Researcher: A tyrosine on one of the target's strands offers this nanobody both a packing surface and a backbone hydrogen bond. The target is a transposase IS200-like domain-containing protein: MPRAARIKSKSRIYHIIMRGINRQTLFEDEEDCAKFIQTLQKYREICEYKLYAYCLMGNHLHVLLKEDNEPLETVMRRICGSYVLWYNKKYDRIGYLFQDRFKSEPVEDEIYFSKSNKGWNSNKHSKL

The starting nanobody, numbered sequentially rather than by an antibody scheme, is: EVQLVESGGGLVQAGGSLRLSCVASGISLRNGALAWYRQPPGNERDWVATIYRRYLFYADSVKGRFTVSRDNAKNTLYLQMNSLEPEDTATYYCWDIRREIWGQGTLVTVSS

Predicted complex (target, then binder):
């Protein structure tokens, strides 16, 4: 259960970033990448979210996704939990693989984007 | 009225390159979520690439060969396609993810 509520998206589209705990490698070889993509596709059919993009990096990943029936938190828990079980079996590991909270930001018009960068980027939205 | 218009398609030999353009009107492409999809003859549309702000996302089949980019001054989305293979033959569409708007498509044919 996340500690802070995420900012809700009017479009229900989110940019999601997930990182390995302590910079843990998430994808060591092509099999790992393929397995994660298969997991995304499996839960897309179950949770009915729309998947627009993904980028798998060594110790983190990005997903662009539209929430539907299942809440985003539940969707991410299913995906991550499934991958962690497989990953730990493959690499003979125990314990967490991902940080316990994913980062998400709504994909909306310029106004919502300002809020997503509020800390150090609040004045960076140039009059472009 | 938001409109997306693709261009740059054509016939090219395997190993060749093409650059596709998608010009937007009625909407600014700045910081938007925009994608390229392709539809091979007789098949469904497949995701190719997405750009969102500074983030670039690619399907595995095109990674390293295709580059998506955006020119905010020209309000244009690009797809640079290198090392083309016959399997890249398709009609290519640009797509505004949030507004769910498709362009009309531009045909790319890669001959062996």
């Amino acid at each position: 259960m996340p500690r802070a509520a995420r900012i809700k998206s009017k479009s229900r589209i989110y940019h999601i970033i997930m990182r390995g705990i302590n910079r843990q490698t998430l994808f060591e070889d092509e099999e790992d990448c393929a397995k994660f993509i298969q997991t995304l596709q499996k839960y897309r059919e179950i949770c009915e979210y729309k998947l627009y993009a993904y980028c798998l990096m060594g110790n983190h990943l990005h997903v662009l996704l539209k929430e539907d029936n299942e809440p985003l938190e539940t969707v991410m828990r299913r995906i991550c939990g499934s991958y962690v079980l497989w990953y730990n079996k493959k690499y003979d590991r125990i314990g967490y693989l991902f940080q316990d909270r994913f980062k998400s930001e709504p994909v909306e018009d310029e106004i919502y984007f300002s809020k997503s960068n509020k800390g150090w980027n609040s004045n960076k939205h140039s009059k472009l | 009225e938001v409109q997306l218009v693709e261009s740059g398609g054509g016939l090219v030999q395997a190993g060749g390159s093409l650059r596709l353009s998608c010009v937007a009107s009625g909407i600014s492409l700045r910081n938007g979520a925009l994608a390229w999809y392709r539809q091979p003859p007789g098949n469904e549309r497949d995701w190719v690439a997405t750009i969102y702000r500074r983030y670039l996302f690619y399907a595995d089949s095109v990674k390293g060969r295709f580059t998506v980019s955006r020119d905010n001054a020209k309000n244009t989305l690009y797809l640079q396609m290198n090392s083309l293979e016959p399997e890249d033959t398709a009609t290519y569409y640009c797509w505004d993810i949030r507004r769910e708007i498709w362009g009309q498509g531009t045909l790319v044919t890669v001959s062996s």

How do they meet?

Modeller: Every structure and binding effect here is computed, not measured. Binder framework residue W47 hydrogen-bonds to the backbone of that tyrosine, target Y52, while binder I97 in CDR3 rests against it. CDR2, which has its own Y52, lies across the target's strands.

Researcher: Take R30N in CDR1 with R53N and L56T in CDR2. R30 grazes target E110, R53 salt-bridges target E105, and L56 brushes target C55. Upgrade or downgrade?

Modeller: A predicted downgrade, with no reliable pose. Losing positive charge near two glutamates may hurt, but the changes can't be separated.

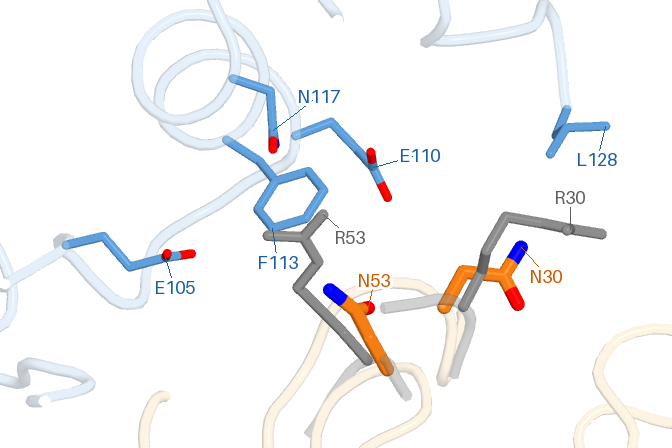
R53N and R30N overlaid on the baseline pose near target E105 and E110, with old side chains gray, new ones orange and target residues blue. Each close-up shows one of several predicted models, with close polar atoms joined by dashes; only those that persist from model to model count as bonds in the text.

Researcher: In CDR3, R98 lies against target S11 and E108. Is the R98L variant a stronger binder or a weaker one?

Modeller: A weaker one, as modelled. Its placement is uncertain, but leucine may suit that polar, acidic patch less than arginine in this design.

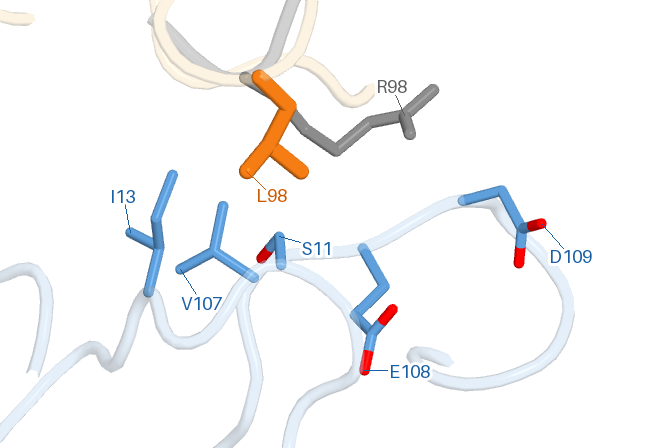
R98L overlaid near target S11, V107 and E108.

Researcher: Y55 in CDR2 contacts target H15 and H62. Would Y55F strengthen the grip?

Modeller: No, the predicted grip weakens, and no clear pose emerges. Only the hydroxyl goes, so its polarity may suit the histidines.

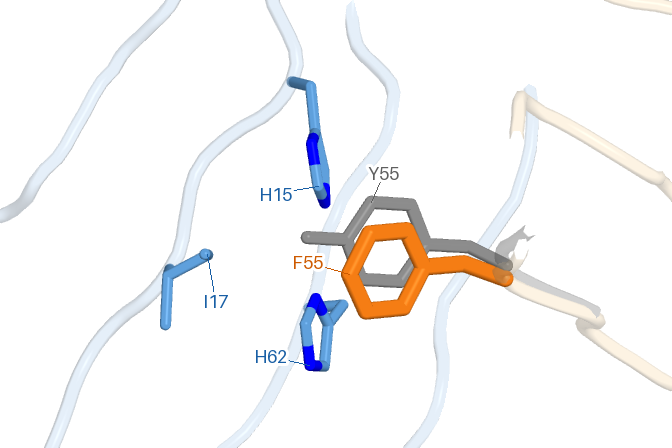
Y55F overlaid near target H15 and H62.

Researcher: R54, also in CDR2, has no lasting target contact. Is R54E an upgrade or a downgrade?

Modeller: A computed upgrade, and it becomes the baseline. The pose shifts, but E54 makes no lasting contact either, so its contacts don't explain the gain.

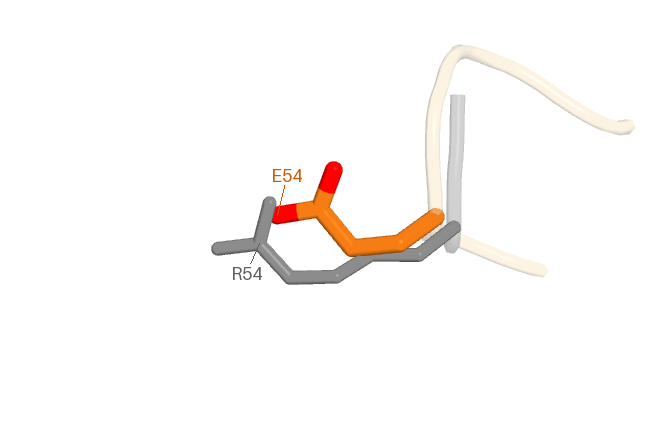
R54E, with no target residue close enough to draw.

Researcher: Now Y52F and R53K, with E100D in CDR3. Binder Y52 sits against target H15, L64 and V107, while R53 and E100 salt-bridge target E105 and K66 respectively. Stronger or weaker?

Modeller: Far weaker in the prediction, with no dependable pose. Even conservative changes alter reach and hydrogen bonding, though none can be singled out here.

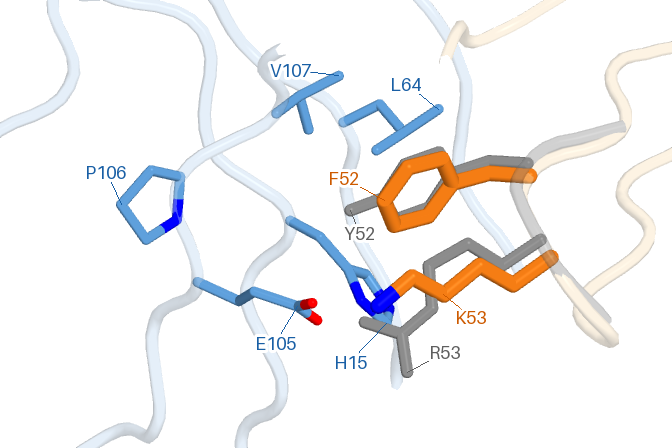
Y52F and R53K overlaid near target H15, L64 and E105.

Researcher: F57 in CDR2 nestles among target A53, Y54, C55, H62 and L64. Would F57L tighten the hold?

Modeller: No, the modelled hold is far weaker and the pose unresolved. Leucine is still hydrophobic, but probably can't cover these strands as a broad, flat ring does.

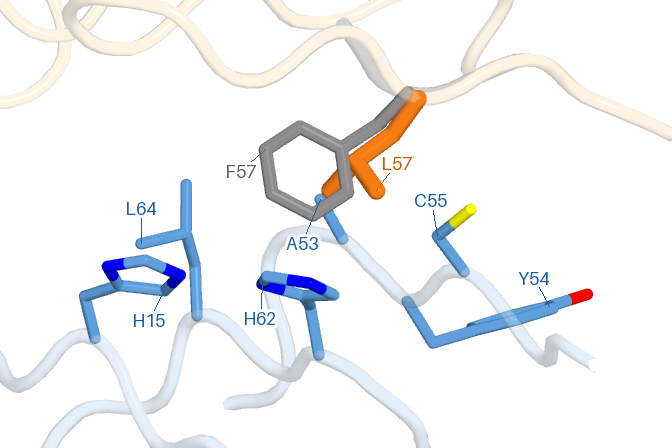
F57L overlaid near target A53, C55 and H62.

Researcher: Suppose Y52F and F57L, changing both those rings on the strands, come with R98K. In this baseline, R98 touches target S11 and E108 and salt-bridges D109. Upgrade or downgrade?

Modeller: A large predicted downgrade, without trustworthy contacts. Lysine keeps the charge, and F57L, already costly alone, could account for the loss.

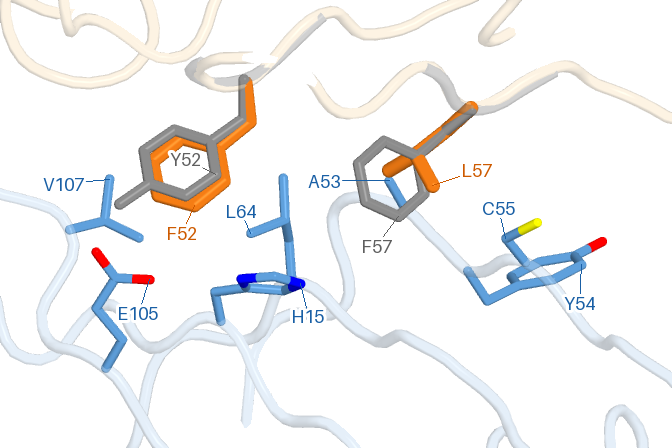
F57L and Y52F overlaid near target H15, C55 and L64.

Researcher: At the same three positions, with the same partners, do Y52L, F57W and R98L make a stronger binder or a weaker one?

Modeller: A weaker one, by prediction, and its pose is unclear. Shrinking one side chain while enlarging the other may spoil their fit on the strands, though R98L could contribute too.

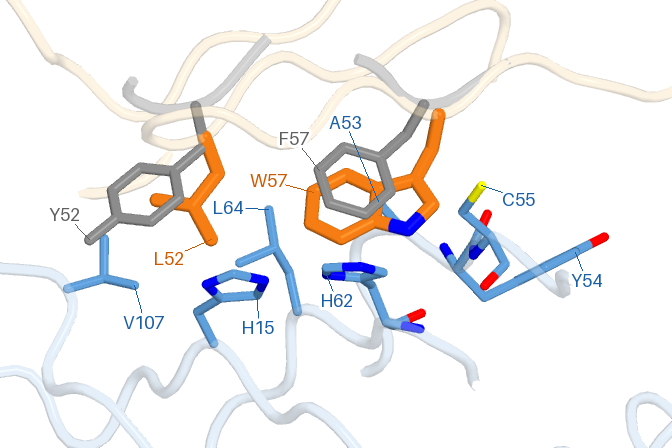
F57W and Y52L overlaid near target H15, H62 and L64.

Researcher: Would R53F, replacing the arginine paired with target E105, strengthen the grip?

Modeller: No, the expected grip is far weaker, with no settled pose. Phenylalanine can't form the salt bridge, and a bulky nonpolar ring may itself be unwelcome beside the glutamate.

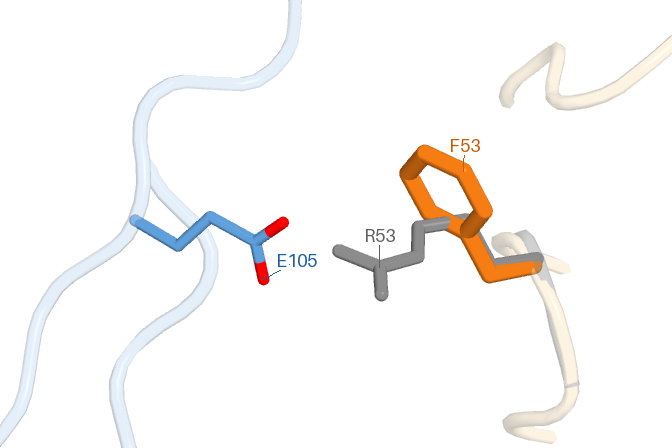
R53F overlaid near target E105.

Researcher: Y52T, Y55F and F57D alter all three CDR2 rings over target H15, H62 and L64. Upgrade or downgrade?

Modeller: A large computed downgrade, with the placement in doubt. Removing two rings and bringing a charge to a mostly nonpolar surface plausibly undermines the packing.

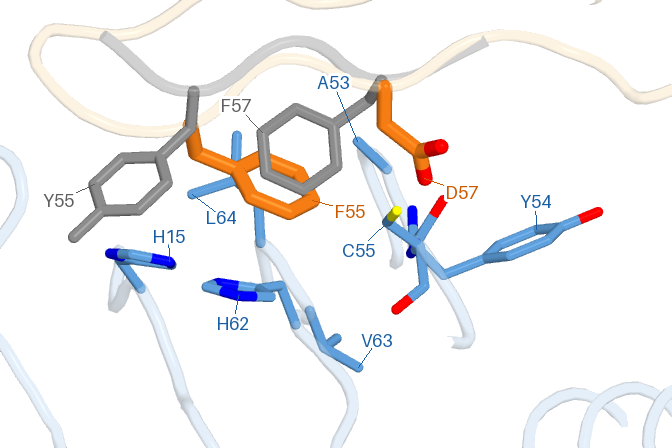
F57D and Y55F overlaid near target H15, C55 and H62.

Researcher: Consider A33L in CDR1 with R53K and R98L. A33 just reaches target V107, R53 pairs with target E105, and R98 meets target S11, E108 and D109. Stronger or weaker?

Modeller: Far stronger, as predicted, so all three join R54E in the baseline. L33 now presses against target I13 and V107, L98 lies against target V107 and E108, and K53 has no stable contact. The pose shifts, and binder W47 and T50 gain hydrogen bonds to the backbone of target Y52.

The two leucines may form a hydrophobic cluster around target V107 that outweighs the lost salt bridges. R98L alone is unfavorable in the starting design, so context seems to matter, and no single change can take the credit.

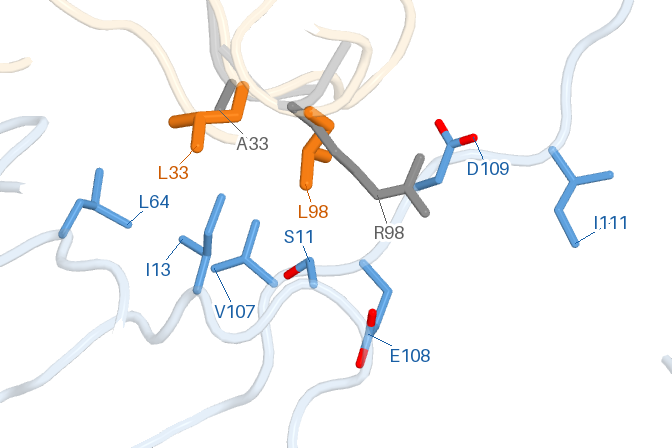
R98L and A33L near target I13, V107 and E108.

Researcher: What about R30W and N31Y in CDR1, with L98K? R30 skims target E110, N31 rests on it, and L98 contacts target V107 and E108. Would these strengthen binding?

Modeller: No, predicted binding falls sharply. W30 has no consistent contact, and Y31 only brushes target E108. K98 touches target S11, I13, E108 and D109 and hydrogen-bonds to the E108 backbone, but the pose shifts and binder W47 loses its hydrogen bond. The new contacts may come at the expense of how the whole binder sits.

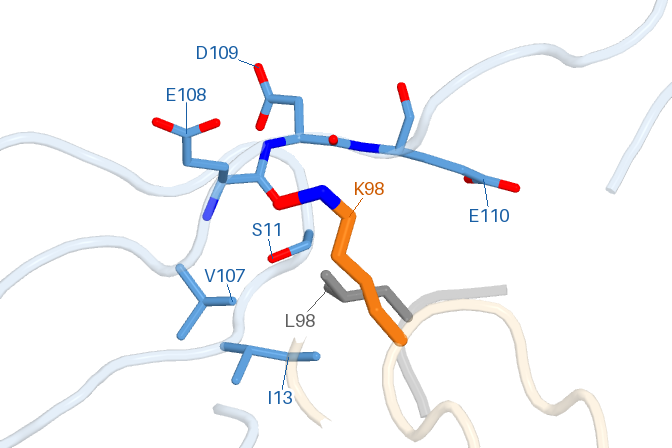
L98K near target S11, I13, E108 and D109.

Researcher: N31D alone changes the asparagine resting on target E110. Upgrade or downgrade?

Modeller: A large modelled downgrade, with no reliable pose. Aspartate is about the same size, so repulsion from the glutamate is the likely cause.

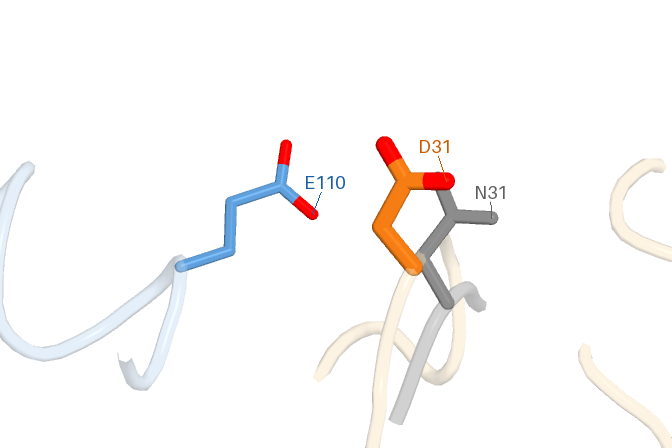
N31D near target E110.

Researcher: And binder Y52F by itself, at the ring against target H15, L64 and V107: stronger or weaker?

Modeller: Far weaker, by prediction, and the pose is uncertain. The hydroxyl appears important, although those packing contacts don't say why. In the starting design it hydrogen-bonds to target E105, which suggests a polar role.

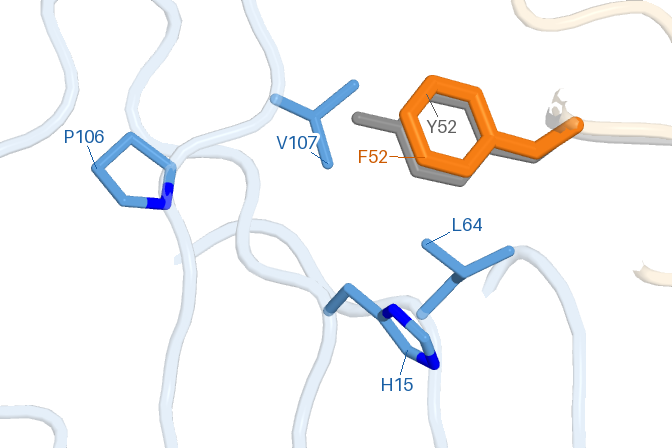
Y52F overlaid near target H15, L64 and V107.

Researcher: G32 in CDR1 has no regular target partner, while binder Y52 and F57 share target L64. Would G32K, Y52M and F57L improve the grip?

Modeller: No, the computed grip is much weaker, with no convincing pose. Losing both rings is a likely explanation, leaving the effect of G32K unknown.

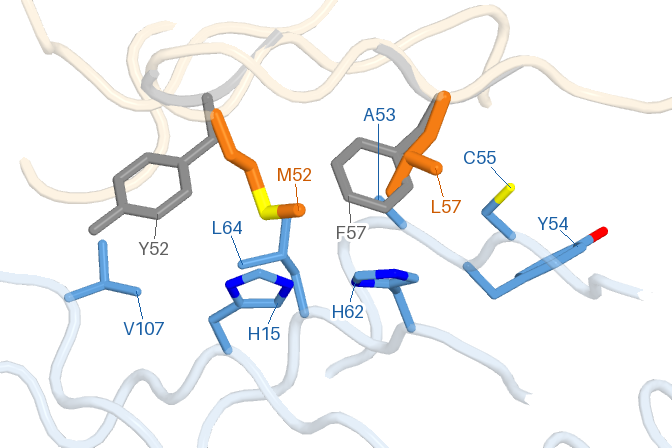
F57L and Y52M overlaid near target H15, H62 and L64.

Researcher: N31F puts a ring in place of the asparagine beside target E110. Upgrade or downgrade?

Modeller: Neither; a predicted sideways move, so the baseline keeps N31. F31 also leans on target E110, suggesting that this position tolerates bulk better than negative charge.

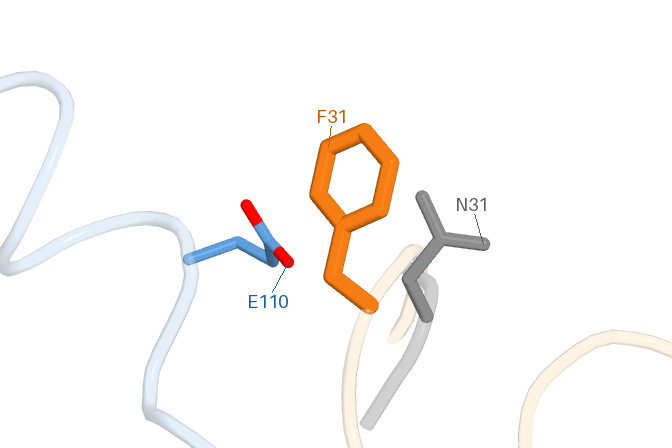
N31F near target E110.

Researcher: Next are S28T, Y52F and R99N. S28 in CDR1 lacks a steady partner, binder Y52 covers target H15, L64 and V107, and R99 in CDR3 salt-bridges target D109. Stronger or weaker?

Modeller: Far weaker, as modelled, with unresolved contacts. Y52F could explain that alone, so the value of the salt bridge remains open.

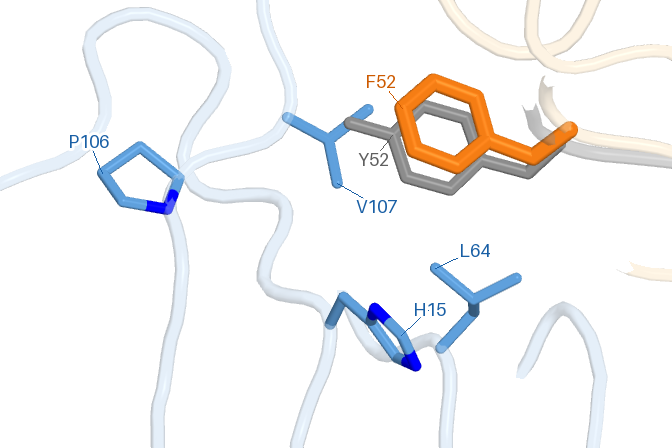
Y52F overlaid near target H15, P106 and V107.

Researcher: Would S28D, F57L and L98P strengthen the hold? S28 has no fixed contact, F57 spans the strands around target C55, and L98 meets target V107 and E108.

Modeller: No, the predicted hold weakens greatly, and the pose is unclear. F57L is again suspect, and proline may also distort CDR3.

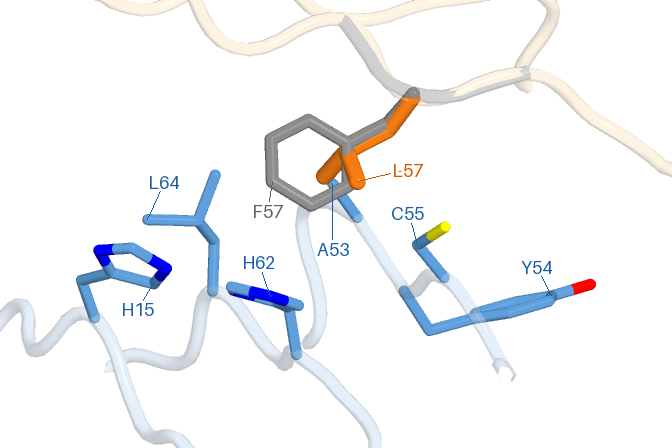
F57L overlaid near target Y54, C55 and L64.

Researcher: Is S28T alone, at that unengaged serine, an upgrade or a downgrade?

Modeller: Neither; predicted binding stays about level, and S28 remains. T28 grazes target I111, probably too lightly to matter.

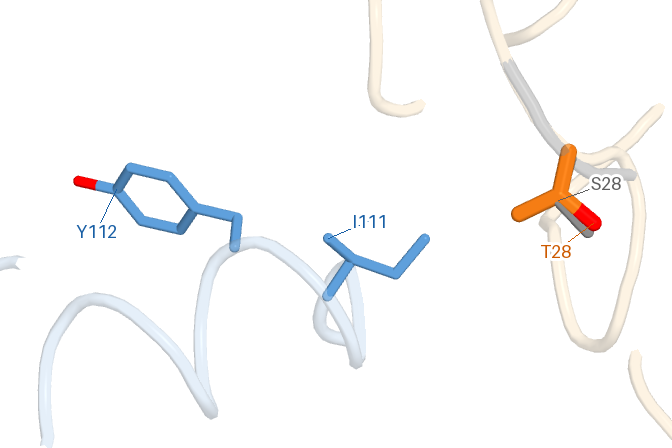
S28T near target I111 and Y112.

Researcher: Which design comes out best overall?

Modeller: The one carrying A33L, R53K, R54E and R98L. It is predicted to bind far better than the start, with moderate confidence in its interface: EVQLVESGGGLVQAGGSLRLSCVASGISLRNGLLAWYRQPPGNERDWVATIYKEYLFYADSVKGRFTVSRDNAKNTLYLQMNSLEPEDTATYYCWDILREIWGQGTLVTVSS

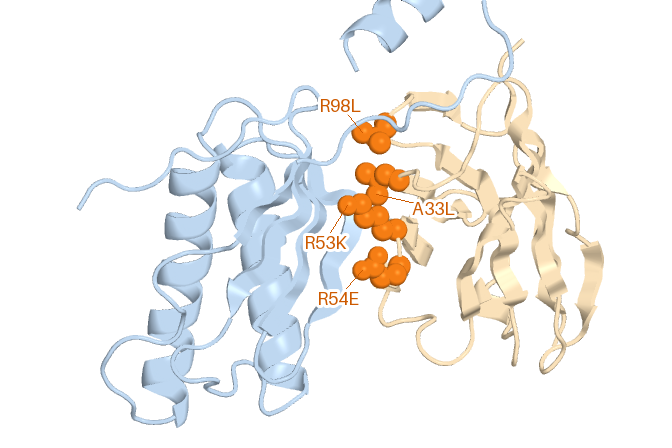
The final complex, with the target pale blue, the binder pale orange and side chains that differ from the start as orange spheres.

Researcher: So what does this target want from a binder?

Modeller: The predictions favor an aromatic CDR2 over the strands around target H15, H62 and L64: tyrosines at binder positions 52 and 55, and phenylalanine at 57. They also favor leucines at 33 and 98 around target V107, supported only in combination with K53, and glutamate over arginine at 54, for unclear reasons.

Binder W47 and T50 hydrogen-bond to the backbone of target Y52, and binder W95 and I97 pack against that residue. Binder R99 and E100 pair with target D109 and K66. None of those six is changed alone, so their individual worth is uncertain.

The predictions argue against removing either CDR2 tyrosine's hydroxyl, shrinking binder F57 to leucine, placing phenylalanine at binder position 53, or putting a negative charge at binder position 31 beside target E110.